Q: What is the starting design, and how does it sit on its target?

A: It is an antibody Fv against FeoA, an iron transport protein from Burkholderiales.

Target: MNGAAAAAISLDQLPSHQWATVLDVSRPDEAEERELVLRLTEIGFVPGEVVRIVASGVPGREPLAVRLGHTTFALRRHEAALVRVLPGAAGHG

Starting Fv: VH: EVKLLESGGGLVQPGGSLKLSCAASGFTFSEDLMNWVRQAPGKGLEWIGEIIPDSSIINYTPSLKDKFIISRDNAKNTLYLQMIKVRSEDTALYYCVRESMDYPGGMSWGQGTLVTVSA VL: QAVVTQESALTTSPGETVTLTCRSSTGAVANAGSANWVQEKPDHLFTGLIGGTSNRVPGVPARFSGSLIGDKAALTITGAQTEDEAIYFCALFYDTHYVFGGGTKLTVL

Predicted structure:
Amino acid sequence: MNGAAAAAISLDQLPSHQWATVLDVSRPDEAEERELVLRLTEIGFVPGEVVRIVASGVPGREPLAVRLGHTTFALRRHEAALVRVLPGAAGHG
Amino acid sequence: EVKLLESGGGLVQPGGSLKLSCAASGFTFSEDLMNWVRQAPGKGLEWIGEIIPDSSIINYTPSLKDKFIISRDNAKNTLYLQMIKVRSEDTALYYCVRESMDYPGGMSWGQGTLVTVSA
Amino acid sequence: QAVVTQESALTTSPGETVTLTCRSSTGAVANAGSANWVQEKPDHLFTGLIGGTSNRVPGVPARFSGSLIGDKAALTITGAQTEDEAIYFCALFYDTHYVFGGGTKLTVL
Repeated sequence: MNGAAAAAISLDQLPSHQWATVLDVSRPDEAEERELVLRLTEIGFVPGEVVRIVASGVPGREPLAVRLGHTTFALRRHEAALVRVLPGAAGHG
Repeated sequence: EVKLLESGGGLVQPGGSLKLSCAASGFTFSEDLMNWVRQAPGKGLEWIGEIIPDSSIINYTPSLKDKFIISRDNAKNTLYLQMIKVRSEDTALYYCVRESMDYPGGMSWGQGTLVTVSA
Repeated sequence: QAVVTQESALTTSPGETVTLTCRSSTGAVANAGSANWVQEKPDHLFTGLIGGTSNRVPGVPARFSGSLIGDKAALTITGAQTEDEAIYFCALFYDTHYVFGGGTKLTVL
């Protein structure tokens, strides 16, 4: 690591087994995804939460097994794409 | 204390099958990632595969995916490895490995069970 | 097929600082996800030391630390003890699976 600050990415782009911190859930332009955004927020994808992709299915790397807190959720990649994260959750606690 | 106890190893003839078990205690088995790893005599470690808590994702080292079936029974806190049509190169110590899904992660290892494939 | 390379053997003395390295054939280790470090003692006693490249497993002595040094993962033992004589494996995660290095035999004299 050359010391550069981590950039925000969508959760579906986070490499497996890397920790990240949730920044927010993006508000979609499409009305049909608003219910999904609310559901993601309600289950705990809120700023400051530590998250990790612990496994992904093959082929296609879907679904993603996502650990949030002490609970594991199965997300499709388009669902994970709505969650913005900052890689590098290690050491804050 | 995390405890992992493998069993079911032994002598098996080439072409045979064998099912290994790993009894787990000291953690919430139903919430953690479980792995199998093996070590052939005089060789290094080879990761076999992983299984997530609800068994919906099971991944294998690509070259090994047709040789093994990983499963788990969360009600019995037990991890399984089914070995199919074993060959002499499958002789190894087989280890149950728990990977914590909580920060900061990390692996806990069992003592291993020996599988010997001999005609 | 990714290959993970470690020093085959290192010798140190009690009280010295020693660093073991772990290199990926595919490029910088940071790009391969995370590294785990595992200690093997006789008779096939495996103990996880480091997960997530730098996160010490609870209960592991503070003299063990994990880091990235250049394009490699590193395990540093600050103030080695005779009981640290062991074989040390690194495992690098490649998308869906781990690949282990060949292990480094550490001798403490």

All structures here, and the effects of each sequence change, are computed rather than measured. Numbering is sequential along each chain; HC and LC mark the antibody's heavy and light chains, and unmarked residues are the target's.

CDR-H3 lies across Arg52, Val54, Arg67 and Trp19, while CDR-H2 rests on Ala55, Ser56 and Pro63. CDR-L3 meets the loop residues Ser16, His17, Val58 and Arg61.

Q: HC Ser100 hydrogen-bonds to Arg52 through its backbone, and LC Asp95 forms a salt bridge with Arg61. Would you expect HC Ser100Trp/LC Asp95Val to destabilise the complex?

A: Yes, it is likely much less stable, and no reliable pose emerges. Tryptophan may crowd the loop, and valine cannot pair with arginine, but either could be responsible.

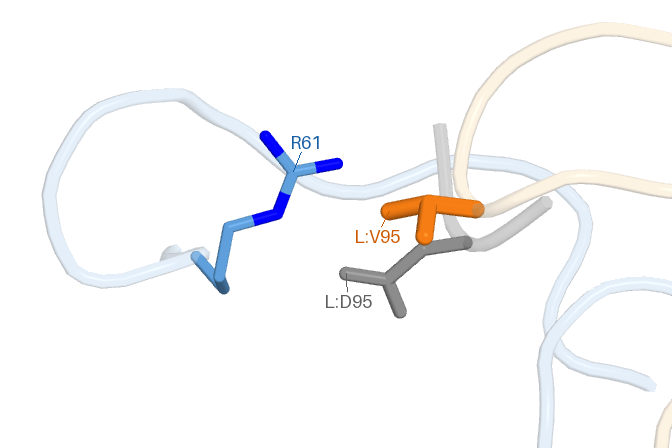
LC Asp95Val near Arg61, with the old side chain gray, the new one orange and target residues blue. Only one of the repeated predictions is pictured each time, with dashes for its possible hydrogen bonds; the discussion ignores those that don't recur across predictions.

Q: HC Asp102 pairs with Arg67 and hydrogen-bonds to His70, while HC Gly105 grazes Trp19. Weaker or stronger with HC Asp102Arg/HC Gly105Tyr?

A: Far weaker, by prediction, with no dependable placement. Arginine facing Arg67 could turn attraction into repulsion, and tyrosine may not fit where glycine did.

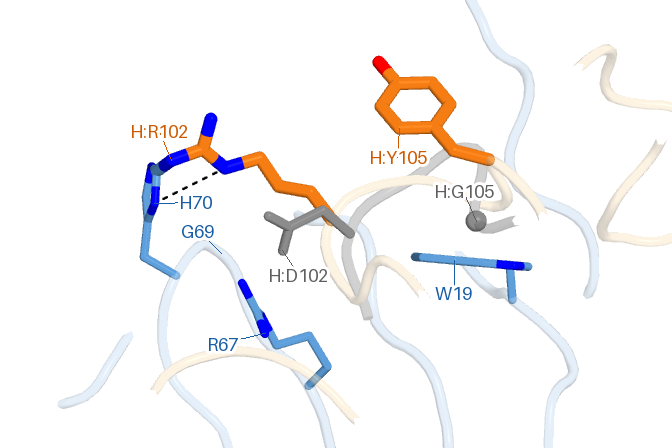
HC Asp102Arg/HC Gly105Tyr with Trp19, Arg67 and His70.

Q: LC Phe93 lies against Ser16 and His17, and LC Tyr98 both contacts and hydrogen-bonds to His17. Does LC Phe93Tyr/LC Tyr98His weaken binding?

A: No, predicted binding is about the same. LC Tyr93 keeps both contacts, while LC His98 only brushes His17. The pose shifts, and new packing on Ala65 and Trp19 may offset lost CDR-H3 contacts with Val54, Thr72 and Arg67.

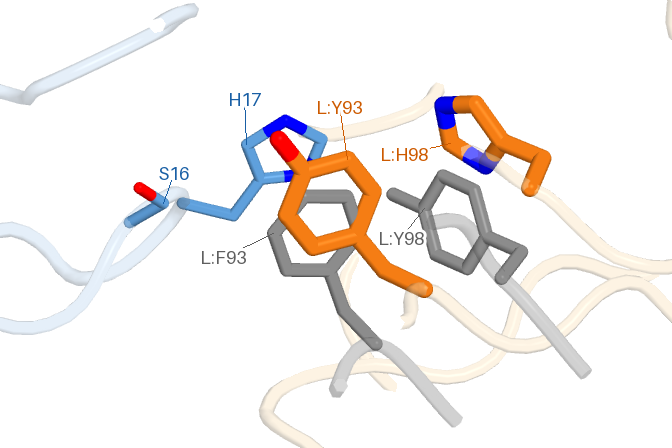
LC Phe93Tyr/LC Tyr98His beside Ser16 and His17.

Q: HC Pro104 skims Trp19, and LC Thr96 rests on Val58. Does HC Pro104Met/LC Thr96Phe reduce the binder's hold?

A: Yes, the predicted hold drops sharply and the pose becomes uncertain. Losing proline may loosen CDR-H3, or phenylalanine may be too large beside Val58.

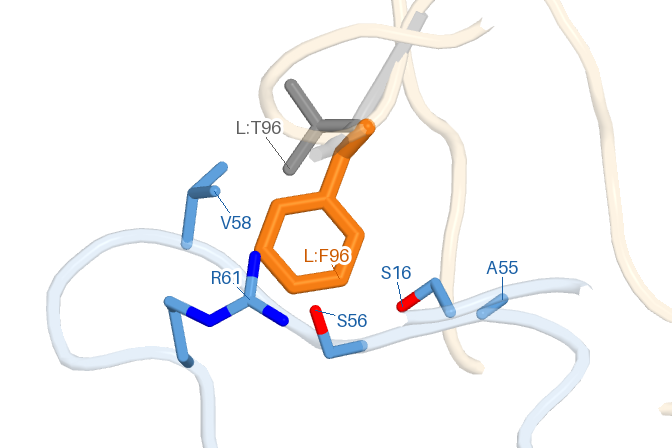
LC Thr96Phe, laid onto the earlier pose, near Ser56, Val58 and Arg61.

Q: Would you expect LC Asp95Glu, which lengthens the acid paired with Arg61, to destabilise the complex?

A: No, stability likely stays the same. The glutamate leans on Pro59 instead, and LC Ser34 gains a hydrogen bond to the His17 backbone. The salt bridge appears dispensable in this setting.

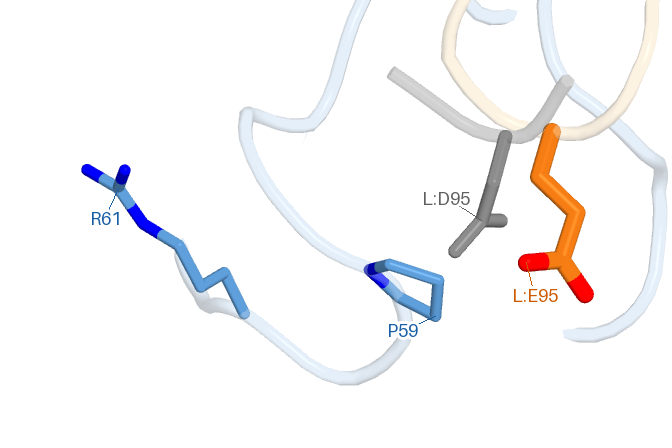
LC Asp95Glu with Pro59 and Arg61.

Q: LC Ala32, in CDR-L1, has no steady target contact. Weaker or stronger with LC Ala32Leu?

A: Neither, as modelled. Its backbone hydrogen-bonds to Gln18, which needs no leucine side chain, and the heavy chain trades some contacts for others. The starting design remains the current lead.

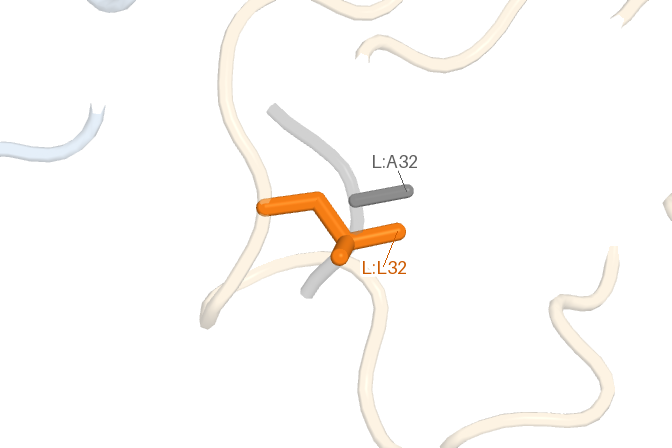
LC Ala32Leu, with no target residue close enough to draw.

Q: LC Ala35 makes no lasting contact, and LC Asp95 pairs with Arg61. Does LC Ala35Pro/LC Asp95Ser weaken binding?

A: Yes, predicted binding falls, with no trustworthy pose. Proline may distort CDR-L1, and serine gives up the charge, though the glutamate mutant suggests that losing the salt bridge is not the whole explanation.

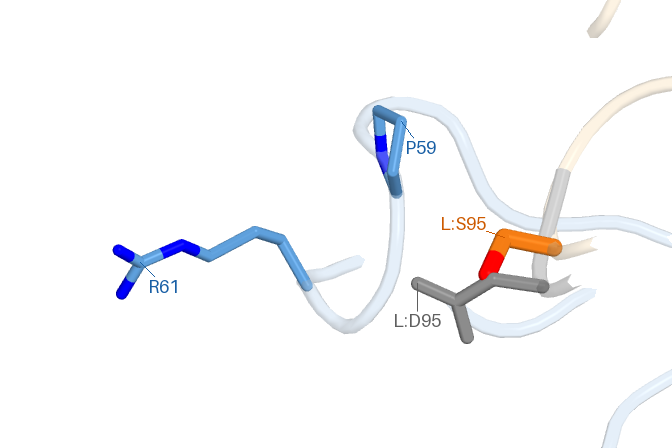
LC Asp95Ser near Pro59 and Arg61.

Q: HC Tyr103 covers Trp19 and the tail from Ala89 to Gly91, hydrogen-bonding to the Gly91 backbone. Does HC Tyr103Arg/LC Asp95Arg, which also replaces Arg61's partner, loosen the hold?

A: Yes, greatly, in the prediction, and no convincing pose remains. Two added positive charges probably suit this arginine-rich surface poorly, especially one facing Arg61.

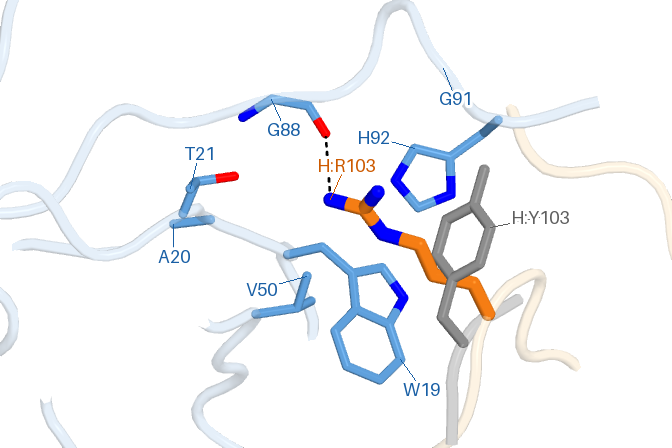
HC Tyr103Arg with Trp19, Gly91 and His92.

Q: HC Met101 sits against Val54, Arg67 and Thr72, while LC Ser34 just reaches His17. Would you expect HC Met101Gln/LC Ser34Asp to destabilise the complex?

A: No, it is likely stabilised, and this mutant becomes the current lead. HC Gln101 hydrogen-bonds to Arg52 and still lies against Arg67. LC Asp34 forms a salt bridge with Arg52 and contacts and hydrogen-bonds to His17. CDR-H2 gains packing on Ala65 and Thr72, though HC Asp102 loses its bond to His70. Giving Arg52 two new polar partners plausibly helps, but their shares are unknown.

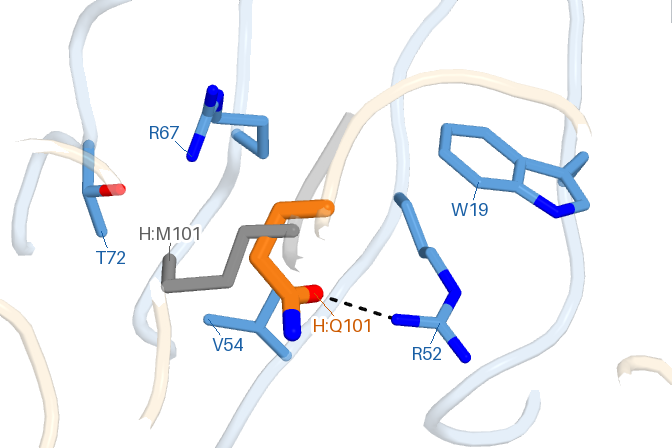
HC Met101Gln among Arg52, Val54, Arg67 and Thr72.

Q: In this lead, HC Asp102 pairs with Arg67 and HC Tyr103 rests on Trp19. Weaker or stronger with HC Asp102Thr/HC Tyr103His?

A: Weaker, by prediction. The threonine touches His70 and the histidine His92, in place of the old contacts. LC Asp34 also loses its hydrogen bond to His17, and HC Pro53 leaves Thr72. Losing the charge pair may contribute.

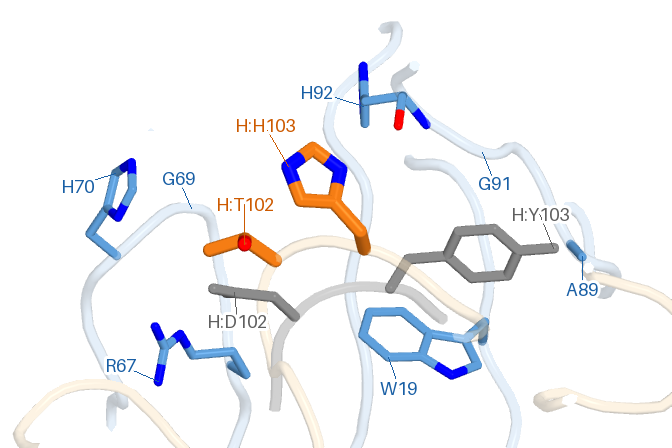
HC Asp102Thr/HC Tyr103His near Trp19, Arg67, His70 and His92.

Q: With HC Tyr103 on Trp19 and LC Thr96 on Val58, does HC Tyr103Pro/LC Thr96Ser weaken binding?

A: No, it is predicted to strengthen it, and both replacements join the current lead. Yet the proline makes no steady contact, and the serine only skims Ser56 and Val58. Neighbours rearrange: HC Pro104 gains Arg52, LC Phe93 gains Ala55, and HC Ile57 trades Ala55 and Ser56 for Ala74, while LC Tyr98 loses its hydrogen bond to His17. A stiffer CDR-H3 or a trimmer CDR-L3 may allow better seating.

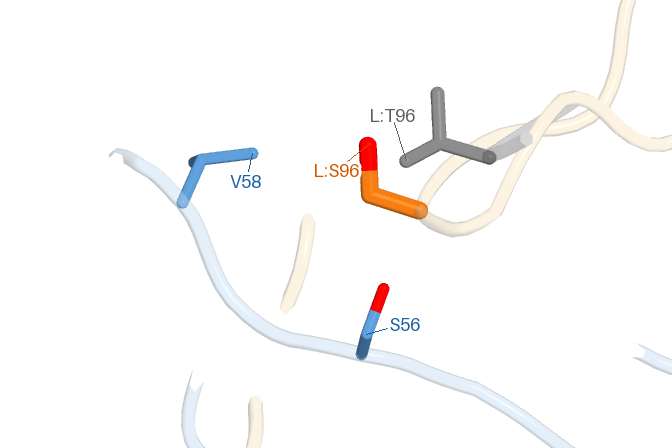
LC Thr96Ser beside Ser56 and Val58.

Q: HC Gln101 engages Arg52 and Arg67, and LC Asp34 engages His17. Does restoring the original residues, with HC Gln101Met/LC Asp34Ser, reduce the hold?

A: Yes, the computed hold is far poorer, with no settled pose. The lead seems to depend on at least one of these polar side chains.

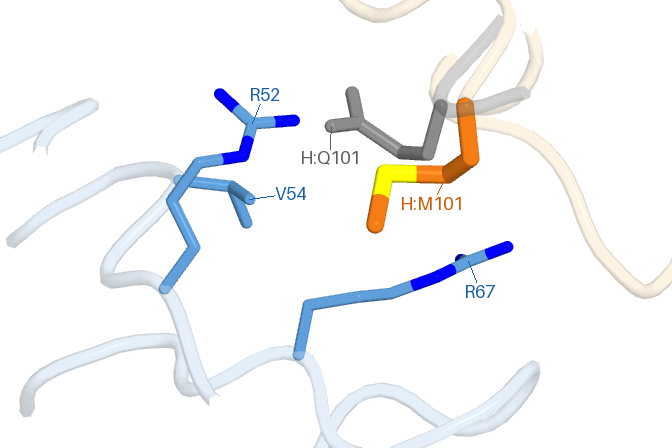
HC Gln101Met, laid onto the earlier pose, with Arg52, Val54 and Arg67.

Q: HC Ser56 brushes Ala74, and LC Phe93 now nestles against Ser16, His17, Val54 and Ala55. Would you expect HC Ser56Arg/LC Phe93Met to destabilise the complex?

A: Yes, likely by a wide margin, leaving the pose unresolved. Methionine may fill that space less well than a flat ring, and arginine adds bulk and charge near a basic surface.

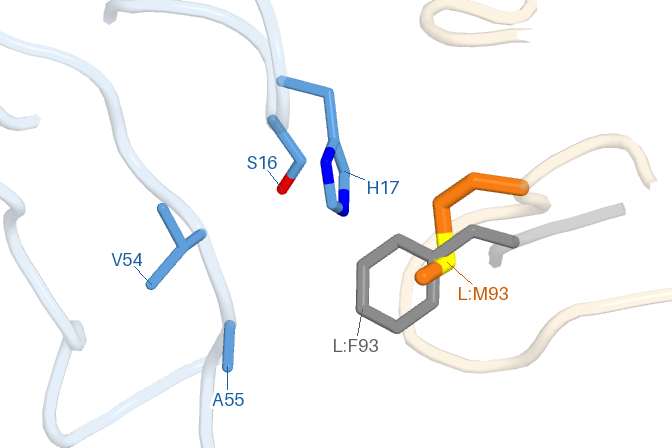
LC Phe93Met with Ser16, His17, Val54 and Ala55.

Q: HC Glu50 grazes Ala55. LC Asp95 now hydrogen-bonds to Ser16 and Ser56 as well as pairing with Arg61. Weaker or stronger with HC Glu50Asp/LC Asp95Trp?

A: Much weaker, as predicted, without a credible pose. Tryptophan probably disrupts that polar network, although the shortened heavy-chain acid could also matter.

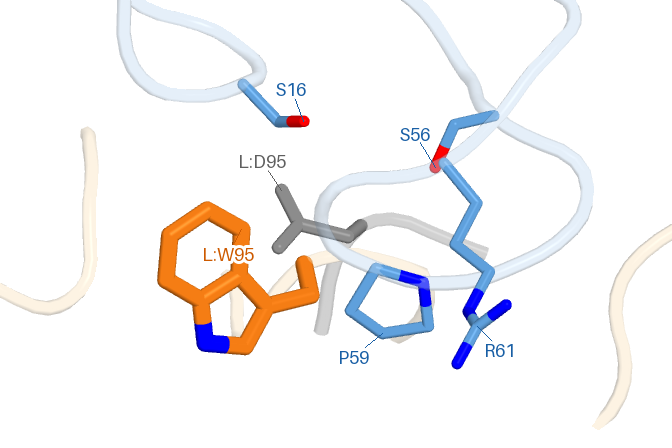
LC Asp95Trp among Ser16, Ser56, Pro59 and Arg61.

Q: Does HC Glu50His, alone at that light contact with Ala55, weaken binding?

A: No, predicted binding is far stronger, making this the current lead. Histidine also just grazes Ala55, so the contacts do not explain the gain. One possibility is that an acid is costly to bury here without a target partner.

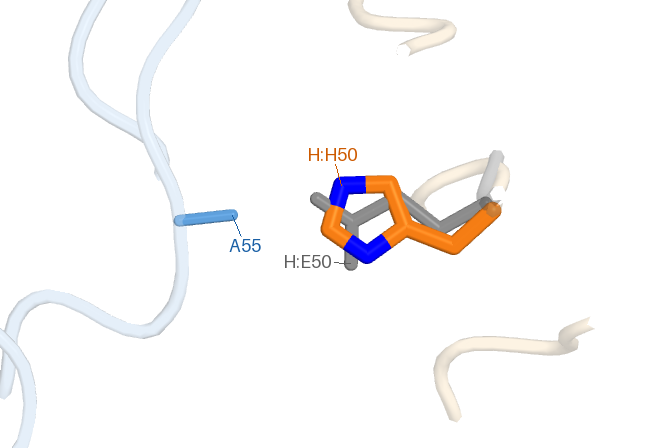
HC Glu50His beside Ala55.

Q: HC Pro53 rests on Thr72, and LC Phe93 keeps its place by Ser16, His17, Val54 and Ala55. Does HC Pro53Asp/LC Phe93Trp reduce the hold?

A: Yes, the expected hold is greatly reduced, and no firm placement emerges. Tryptophan may overfill the space, or losing proline may reshape CDR-H2.

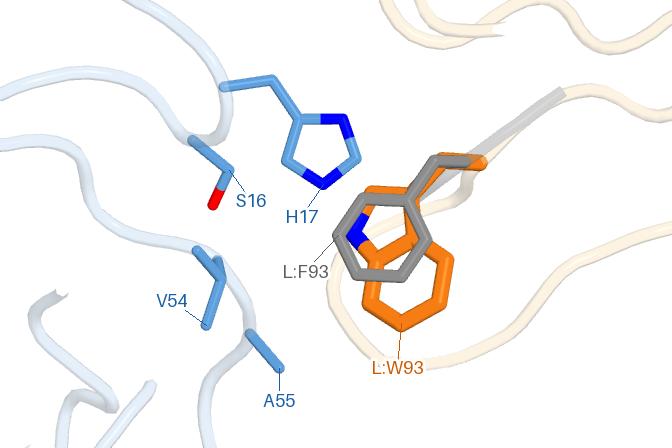
LC Phe93Trp, laid onto the earlier pose, with Ser16, His17, Val54 and Ala55.

Q: HC Met107 has no steady target contact. Would you expect HC Met107Phe to destabilise the complex?

A: No, stability is likely unchanged. Phenylalanine also stays clear of the target, which probably explains the tolerance. The lead keeps its methionine.

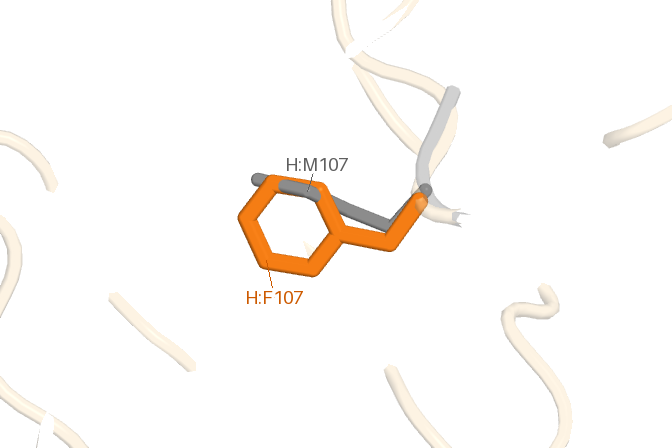
HC Met107Phe, with no target residue within drawing range.

Q: HC Ser55 likewise makes no lasting contact. Weaker or stronger with HC Ser55Ala/HC Met107Phe?

A: Neither, by prediction. Both new residues stay off the target, presumably why they matter little, and neither is kept.

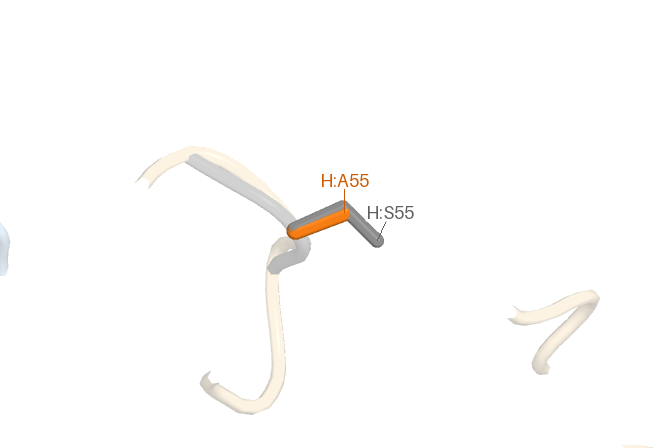
HC Ser55Ala, with no target residue near enough to show.

Q: Which design is best overall?

A: The one carrying HC Glu50His/HC Met101Gln/HC Tyr103Pro/LC Ser34Asp/LC Thr96Ser. Its interface is confidently modelled, and its predicted binding is far better than the starting design's.

Final Fv: VH: EVKLLESGGGLVQPGGSLKLSCAASGFTFSEDLMNWVRQAPGKGLEWIGHIIPDSSIINYTPSLKDKFIISRDNAKNTLYLQMIKVRSEDTALYYCVRESQDPPGGMSWGQGTLVTVSA VL: QAVVTQESALTTSPGETVTLTCRSSTGAVANAGDANWVQEKPDHLFTGLIGGTSNRVPGVPARFSGSLIGDKAALTITGAQTEDEAIYFCALFYDSHYVFGGGTKLTVL

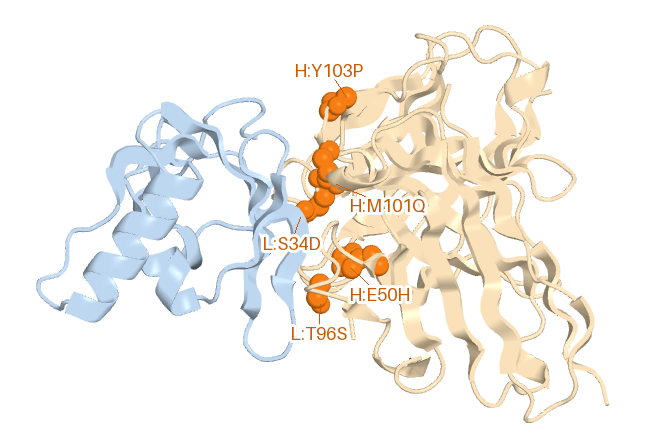
The final complex, target pale blue and binder pale orange, with side chains that differ from the start as orange spheres.

Q: What does this target want from a binder?

A: The predictions favor polar partners for its arginines, alongside snug nonpolar packing on its strands. HC Gln101 hydrogen-bonds to Arg52 and lies against Arg67, which the HC Glu31 backbone also engages. LC Asp95 links Ser16, Ser56 and Arg61, and HC Asn59 bonds to the Ser56 backbone. LC Asp34 is favored together with HC Gln101, although it is not among the final model's main contacts.

For packing, they favor a phenylalanine-sized ring at LC 93, against Ser16, His17, Val54 and Ala55. HC Leu33, HC Ile52, HC Pro53 and HC Ile57 together cover Val54, Pro63, Ala65, Thr72 and Ala74, while HC Pro104 meets Trp19 and Arg52. Histidine at HC 50 is the only gain traced to a single replacement; proline at HC 103 and serine at LC 96 are favored as a pair.

The predictions argue against adding arginines near this basic surface, putting bulky residues at HC 100 or LC 96, and changing LC 95 to anything but an acid. Those warnings all come from double mutants, so the blame at any one position remains an inference.